# Tuning a nanobody against a YlxR family protein

The target was a YlxR family protein from Chloroflexota, or possibly one domain of it, and the binder was a 116-residue nanobody. All structures and outcomes here were computed, and none was measured.

Target sequence: MQAPRHVPQRHCIICGEPGEKRGLLRIVREPSGAVSADPTGKRAGRGAYLCEKASCREAVLKKGRLESVLKVKLSQEDMTRLAASLSQTSVR

Starting nanobody: EVQLQASGGGLVQAGGSLRLSCAASRSILSMILLGWYRQAPGKQRELVASIVLKNLILYPDSVKGRFAISRDNAENTVYLQMNSLKPEDTAVYYCNTGSSGGRNFWGQGTQVTVSS

Modelled complex:
Amino acid sequence: MQAPRHVPQRHCIICGEPGEKRGLLRIVREPSGAVSADPTGKRAGRGAYLCEKASCREAVLKKGRLESVLKVKLSQEDMTRLAASLSQTSVR
Amino acid sequence: EVQLQASGGGLVQAGGSLRLSCAASRSILSMILLGWYRQAPGKQRELVASIVLKNLILYPDSVKGRFAISRDNAENTVYLQMNSLKPEDTAVYYCNTGSSGGRNFWGQGTQVTVSS
Repeated sequence: MQAPRHVPQRHCIICGEPGEKRGLLRIVREPSGAVSADPTGKRAGRGAYLCEKASCREAVLKKGRLESVLKVKLSQEDMTRLAASLSQTSVR
Repeated sequence: EVQLQASGGGLVQAGGSLRLSCAASRSILSMILLGWYRQAPGKQRELVASIVLKNLILYPDSVKGRFAISRDNAENTVYLQMNSLKPEDTAVYYCNTGSSGGRNFWGQGTQVTVSS
């Protein structure tokens, strides 16, 4: 049996489960420092990936892991924008 | 499906207070976002208060200290207490809720008019 074709994988920042980029929501710190969801995956900046599980979407809003991965302090405006995006964006 | 009904608007003199209510047709306990927005004629809709998760409350500087958002999970209702109202607070006010499952819901607006 031939090995599966290698496909680049990303992992959910919270639970660690793997997925293709299109199966995970990218959260990006833009060069300006602003943090937002990146549904296309094409925005410039440091990124993190998040799966669709409700527990992971809630956990990422508690800041700690996301601030560490993106190397940023999240403002109140960032948090509100991110929460709005998570409530509007489906993966898969 | 969540239906939202905003109410409590009206005409008030500057310096006065109003309390807006937003009744949801289903539980709001699990929502990751509860929010109030406003839109004045000719302007874009803007956030005036939000609760992220259960207890992260955010206000823009223009209303901080004057407006207070709160929730009653047993009644599935979100409130906006507006104090020290100014003519520039005149707008249609809308409530909004969002779930961690990617569902976002808007209510009909309620008019607030602040006269000098």

Residues are numbered sequentially along each chain, not by an antibody scheme.

The starting design lay across two helical stretches of the target. In CDR1, Ile32 rested against target Leu61, Leu86 and Ser87, and Leu33 against Ala84. In CDR2, Leu53 met target Glu58, Leu61 and Lys62, while Val52, Leu56 and Leu58 covered target Gln76, Met79, Thr80 and Ala83. CDR3 supplied hydrogen bonds, from Ser100 to target Arg57 and from Arg103 and Asn104 to target Ser87.

Each trial made one or two swaps in the incumbent, the best nanobody so far, and was compared with it.

## 1. Leu53 to Lys and Ile57 to Phe

Swapping Leu53 to Lys and Ile57 to Phe ranked worse, and the variant could not be placed reliably on the target. Leu53 had leaned on target Leu61, between Glu58 and Lys62. A lysine might pair with the glutamate, but it would also bring like charge near Lys62. Ile57 had only grazed target Gln76, and the two effects could not be separated.

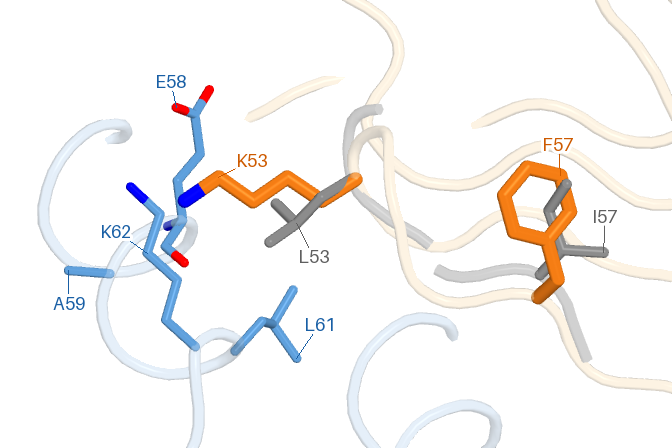
Leu53 to Lys and Ile57 to Phe, overlaid on the earlier pose near target Glu58, Leu61 and Lys62, with old side chains gray, new ones orange and target residues blue. Only one of the repeated predictions is pictured each time, with dashes for its possible hydrogen bonds; a bond that most other predictions lack is treated as absent in the text.

## 2. Ser100 to Pro and Asn104 to Val

With Ser100 changed to Pro and Asn104 to Val, the modelled interface deteriorated, leaving no dependable pose. Ser100 had touched target Ala54 and bonded to Arg57 through its backbone, which proline would constrain. Valine could not reproduce the side-chain hydrogen bonding of Asn104 at target Ser87. Either change may have loosened CDR3.

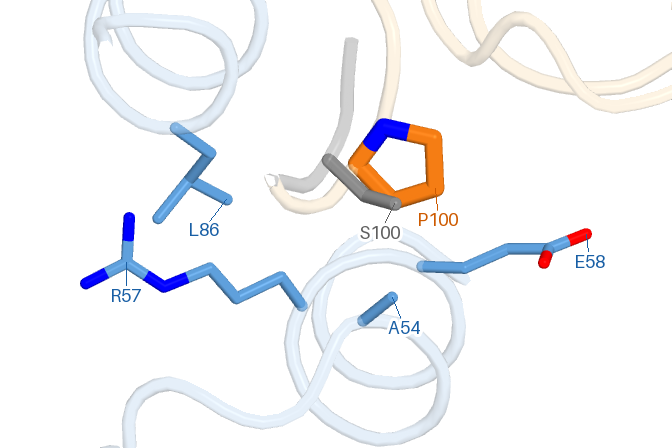
Ser100 to Pro beside target Ala54, Arg57, Glu58 and Leu86.

## 3. Leu33 to Ile and Leu53 to Lys

Leu33 to Ile, paired with Leu53 to Lys, was predicted to bind worse. Its position on the target was uncertain. Isoleucine kept the hydrophobic character that had suited target Ala84, though it branches closer to the backbone. Lys53 had now appeared in two losing variants, which cast suspicion on it without isolating it.

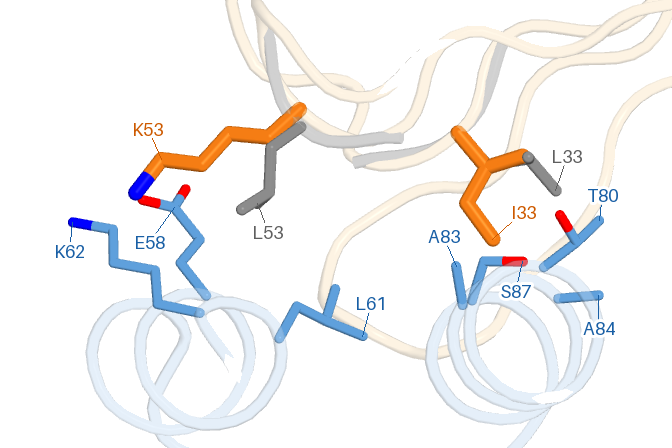
Leu33 to Ile and Leu53 to Lys, overlaid on the earlier pose near target Glu58, Leu61, Lys62 and Ala84.

## 4. Ser100 to Glu and Asn104 to Ser

Changing Ser100 to Glu and Asn104 to Ser was predicted to be harmful, and no trustworthy complex emerged. Glutamate might have complemented target Arg57, but the like-charged Glu58 lay next door. Serine, being shorter than asparagine, may have fallen short of target Ser87 and Gln88.

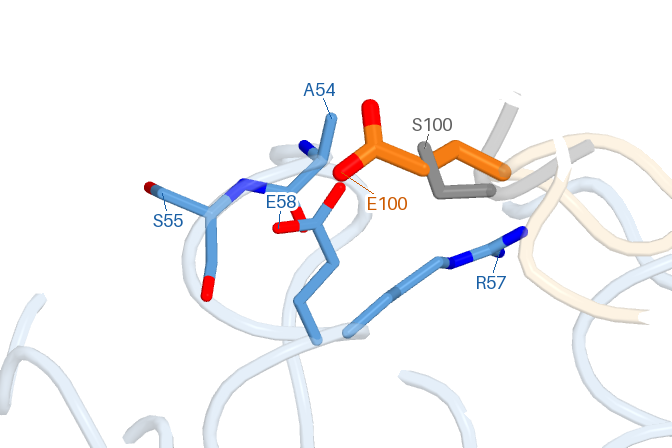
Ser100 to Glu, overlaid on the earlier pose near target Ala54, Arg57 and Glu58.

## 5. Ser50 to Arg

The single swap of Ser50 to Arg ranked worse. The serine had just brushed target Thr80, yet replacing it was enough to leave the binding arrangement unresolved. A long, charged side chain probably had too little room against this helix. A light contact need not mean spare space.

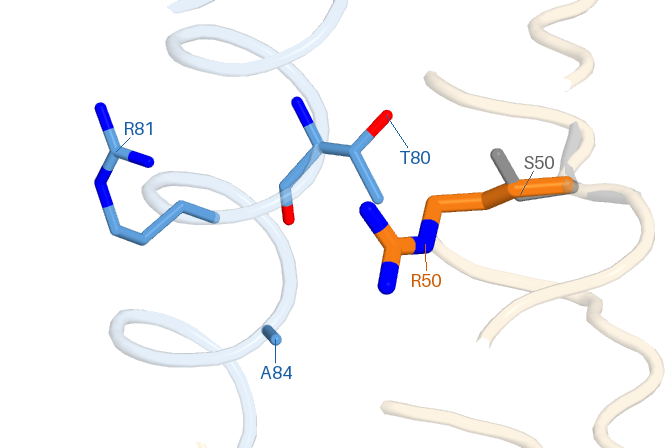
Ser50 to Arg, overlaid on the earlier pose near target Thr80, Arg81 and Ala84.

## 6. Ser50 to Arg and Asn104 to Ser

Combining Ser50 to Arg with Asn104 to Ser also ranked worse, again without a reliable placement. Arg50 had already done that by itself, so the trial said little about shortening the side chain that faced target Ser87 and Gln88.

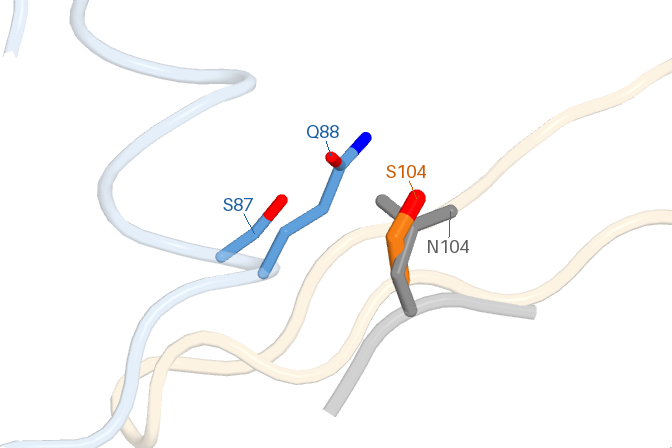
Asn104 to Ser, overlaid on the earlier pose near target Ser87 and Gln88.

## 7. Leu33 to Lys and Ser50 to Leu

The modelled interface deteriorated when Leu33 became Lys and Ser50 became Leu, and the docking was uncertain. Lysine brought a charge to a spot facing the methyl group of target Ala84. Leucine added bulk and removed a hydroxyl beside target Thr80. Either could have been responsible.

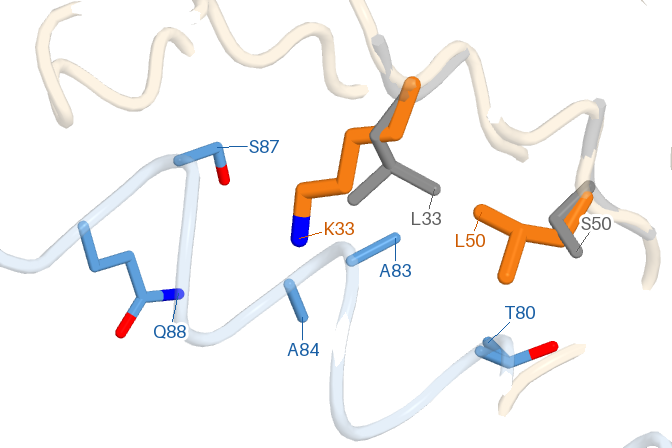
Leu33 to Lys and Ser50 to Leu, overlaid on the earlier pose near target Thr80, Ala83 and Ala84.

## 8. Gly102 to Asp

Gly102 to Asp was predicted to bind worse, with no convincing pose. The glycine had skimmed target Arg57 and the stretch from Leu86 to Thr89. Although an acid near an arginine looks attractive, CDR3 may have needed glycine's small size or backbone freedom here. The starting design remained the incumbent.

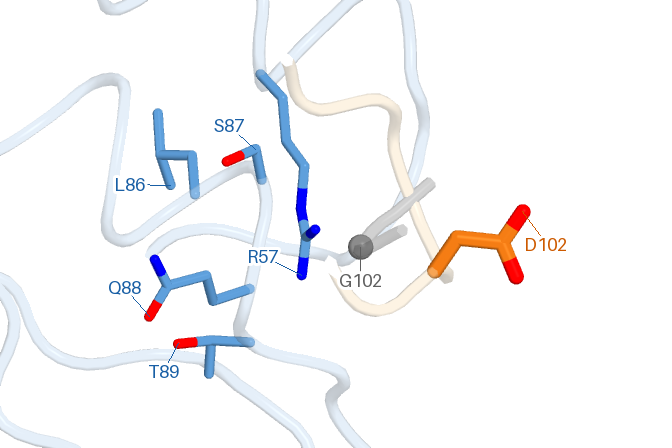
Gly102 to Asp, overlaid on the earlier pose near target Arg57, Leu86, Ser87, Gln88 and Thr89.

## 9. Leu56 to Gln

With Leu56 swapped to Gln, the modelled interface improved greatly. Leucine had lain against target Met79, whereas glutamine formed a hydrogen bond to the backbone of target Leu61. The nanobody's Val52 also gained contact with Leu61, while Ile32 lost touch with target Leu86.

Backbone groups near the end of a helix often lack a partner, and glutamine's amide can supply one. That directional bond plausibly located CDR2 better than the hydrophobic contact had. This variant became the incumbent.

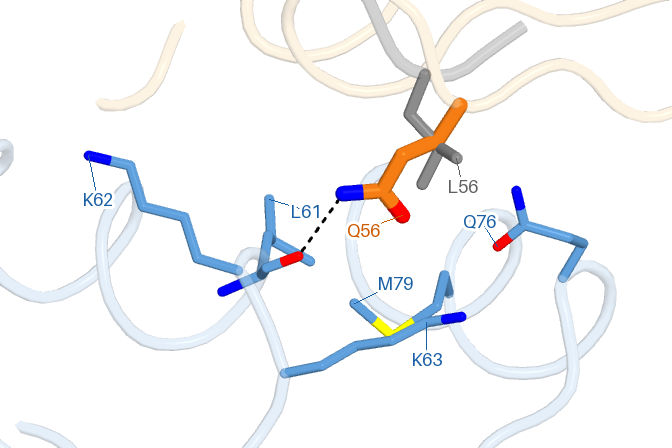
Leu56 to Gln among target Leu61, Lys62, Gln76 and Met79.

## 10. Gly101 to Ala

Gly101 to Ala was predicted to be harmless, ranking about level with the incumbent. Glycine had lightly touched target Arg57 and Ser90, and alanine was similarly marginal at Ala54 and Ser90. The backbone bond from Ser100 to target Arg57 disappeared at no evident cost. The swap was not carried forward.

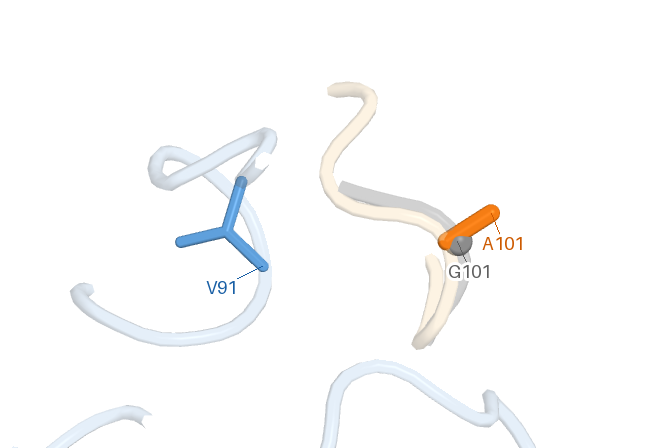
Gly101 to Ala, shown with target Val91.

## 11. Ile32 to Val and Leu53 to Gln

Ile32 to Val together with Leu53 to Gln ranked far worse, and the variant had no well-defined place on the target. Both original side chains had pressed on target Leu61. Shortening one and making the other polar probably weakened the hydrophobic cover around it, though their shares of the loss were unknown.

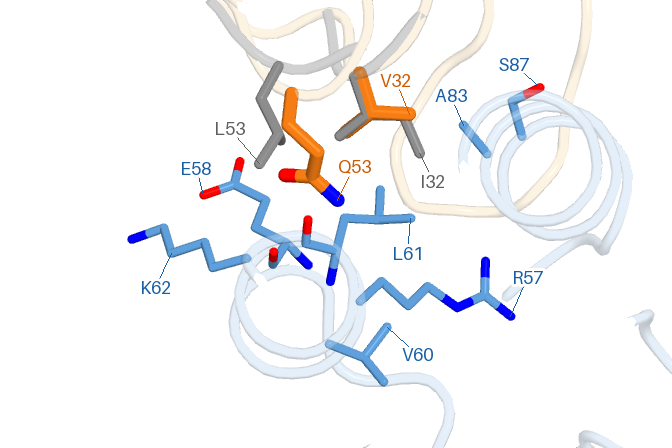
Ile32 to Val and Leu53 to Gln, overlaid on the earlier pose near target Leu61, Lys62 and Ser87.

## 12. Leu33 to Arg and Leu53 to Phe

Replacing Leu33 with Arg and Leu53 with Phe was predicted to be very harmful. No reliable complex was found. Leu33 had covered target Ala83 and Ala84, a nonpolar patch with little to offer a charged side chain. Phenylalanine remained hydrophobic, but its rigid ring may have fitted poorly against target Leu61 and Lys62.

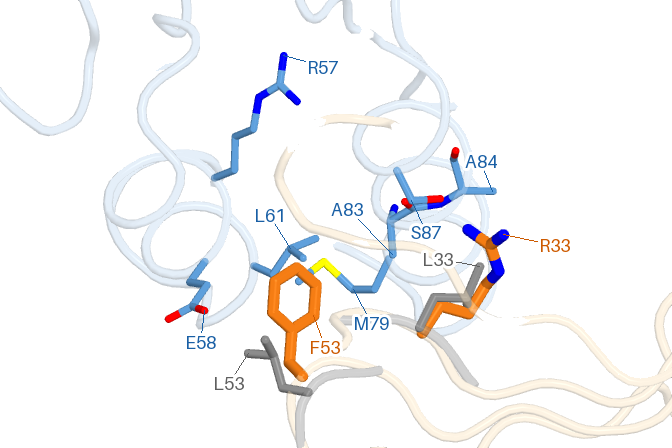
Leu33 to Arg and Leu53 to Phe, overlaid on the earlier pose near target Leu61, Ala83 and Ala84.

## 13. Ile32 to Met and Arg103 to His

The variant carrying Ile32 to Met and Arg103 to His ranked worse. Methionine kept the contacts with target Leu61 and Ser87 and added Ala83 and Leu86. Histidine preserved the backbone-to-backbone bond with target Ser87.

Elsewhere, Ser100 traded its bond to target Arg57 for one to Glu58, and Gln56 lost its bond to the target Leu61 backbone. That last loss may have outweighed the extra packing. The Gln56 design stayed the incumbent.

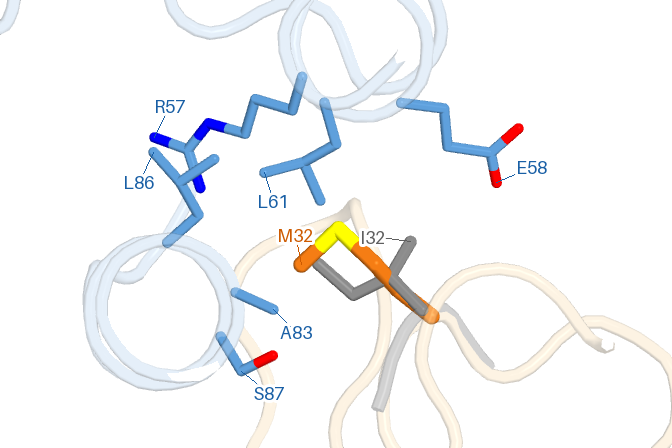
Ile32 to Met among target Leu61, Ala83, Leu86 and Ser87.

## 14. Leu58 to Tyr and Gly101 to Arg

Leu58 to Tyr, made alongside Gly101 to Arg, was predicted to bind better. Tyrosine kept leucine's contacts with target Gln76 and Glu77 but left Thr80, which the nanobody's framework residue Leu47 now reached. Arg101 only grazed target Arg57, and Asn104 lost a backbone-to-backbone bond with target Ser87.

A broad ring with a polar tip may suit the exposed glutamine and glutamate, but neither swap was tested alone. Both were carried into the new incumbent.

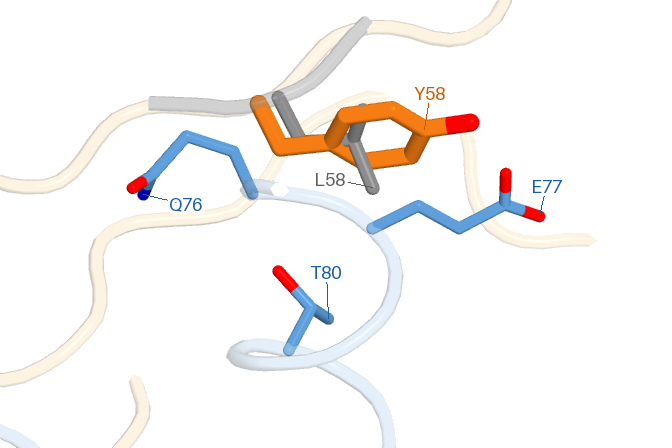
Leu58 to Tyr beside target Gln76, Glu77 and Thr80.

## 15. Leu33 to Gly and Tyr58 to Met

The modelled interface deteriorated sharply with Leu33 changed to Gly and Tyr58 to Met. Glycine made a backbone bond to target Ser87 but gave up the cover over Ala83 and Ala84. Methionine touched target Gln76 and no longer Glu77. CDR3 also lost the bonds from Ser100 to target Arg57 and from Asn104 to target Ser87, suggesting that the disturbance had spread.

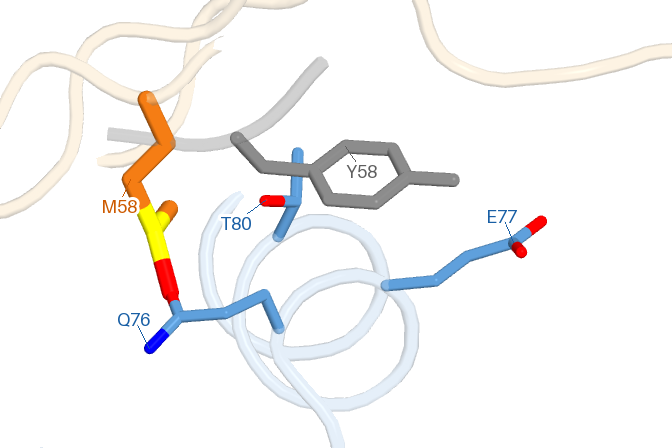
Tyr58 to Met beside target Gln76, Glu77 and Thr80.

## 16. Ser50 to Thr and Gly98 to Ala

Swapping Ser50 to Thr and Gly98 to Ala ranked worse. In the incumbent, Ser50 both touched and hydrogen-bonded to target Thr80, and threonine did the same. Alanine pressed on target Ser87, which glycine had only skimmed. Meanwhile, Arg103 lost its backbone bond to that serine and Asn104 lost contact with target Gln88. The new methyl at position 98 may have nudged CDR3 away, though Thr50 could not be cleared.

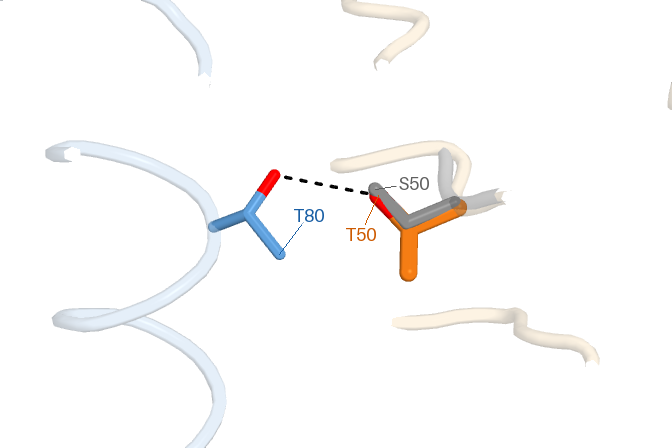
Ser50 to Thr beside target Thr80.

## 17. Gly98 to Phe

On its own, Gly98 to Phe was predicted to bind far worse, and the nanobody could not be positioned with confidence. If a methyl had crowded target Ser87, a whole ring would be much harder to accommodate. Both results fitted a need for glycine at this position.

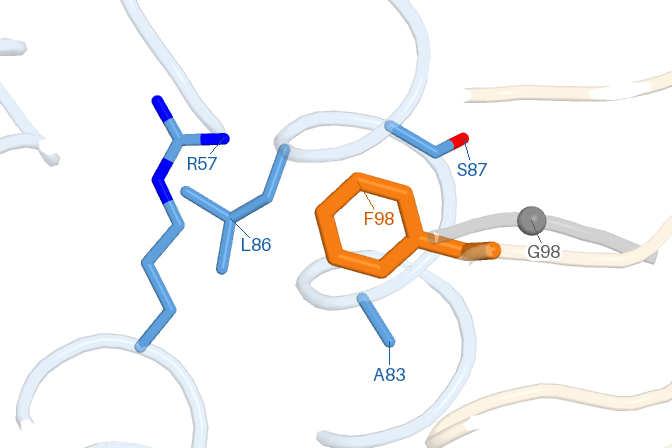
Gly98 to Phe, overlaid on the earlier pose near target Arg57, Ala83, Leu86 and Ser87.

## 18. Leu53 to Tyr and Tyr58 to Leu

Leu53 to Tyr with Tyr58 returned to Leu ranked worse. Tyr53 still met target Glu58, Leu61 and Lys62, and the nanobody's Leu58 still met target Gln76 and Glu77. Ile32 gained contact with target Leu86 and Val52 with target Met79, while Leu47 lost target Thr80. These shifts did not clearly explain the decline, and neither swap was kept.

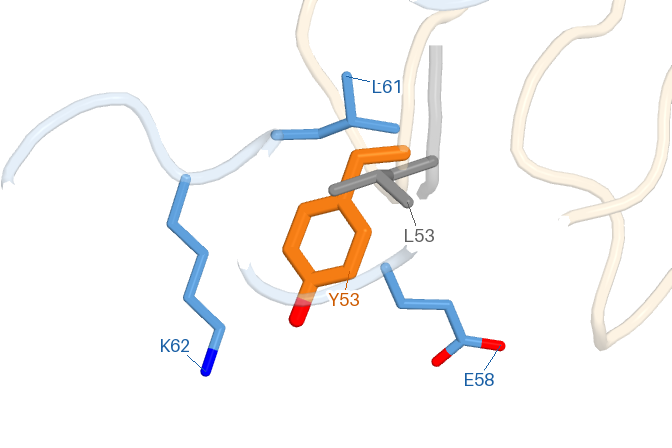
Leu53 to Tyr beside target Glu58, Leu61 and Lys62.

## The final design

The best design was the one from trial 14, which differed from the start by Leu56 to Gln, Leu58 to Tyr and Gly101 to Arg. It ranked far better than the starting nanobody, and its interface was predicted with confidence.

Final nanobody: EVQLQASGGGLVQAGGSLRLSCAASRSILSMILLGWYRQAPGKQRELVASIVLKNQIYYPDSVKGRFAISRDNAENTVYLQMNSLKPEDTAVYYCNTGSSRGRNFWGQGTQVTVSS

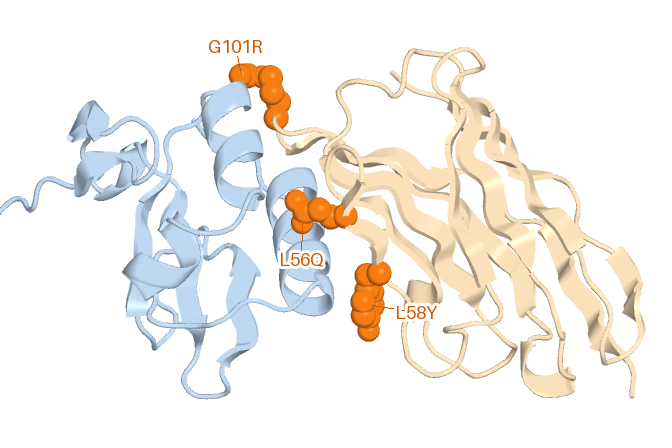
The final complex, with the target pale blue, the nanobody pale orange and the side chains changed from the start as orange spheres.

## What this target wants

The predictions favored aliphatic side chains at the center of the interface: the nanobody's Ile32, Val52 and Leu53 around target Leu61, and Leu33 over target Ala83 and Ala84. Every variant that altered position 32, 33 or 53 ranked worse, though each carried two swaps.

Around that center, they favored polar partners. The clearest gain came from Gln56, which in the final model bonded to both the target Leu61 backbone and target Gln76. Tyr58 lay against target Gln76 and Glu77, sharing its credit with Arg101. A small hydroxyl-bearing side chain at position 50 suited target Thr80, with Leu47 alongside.

In CDR3, the preferred designs kept Ser100 near target Ala54 and Arg57, and held target Ser87 through the Arg103 backbone and Asn104. Position 101 tolerated change. The predictions argued against bulk at positions 50 and 98, an acid in place of Gly102, and extra packing that came at the expense of the Gln56 bond to the target's backbone.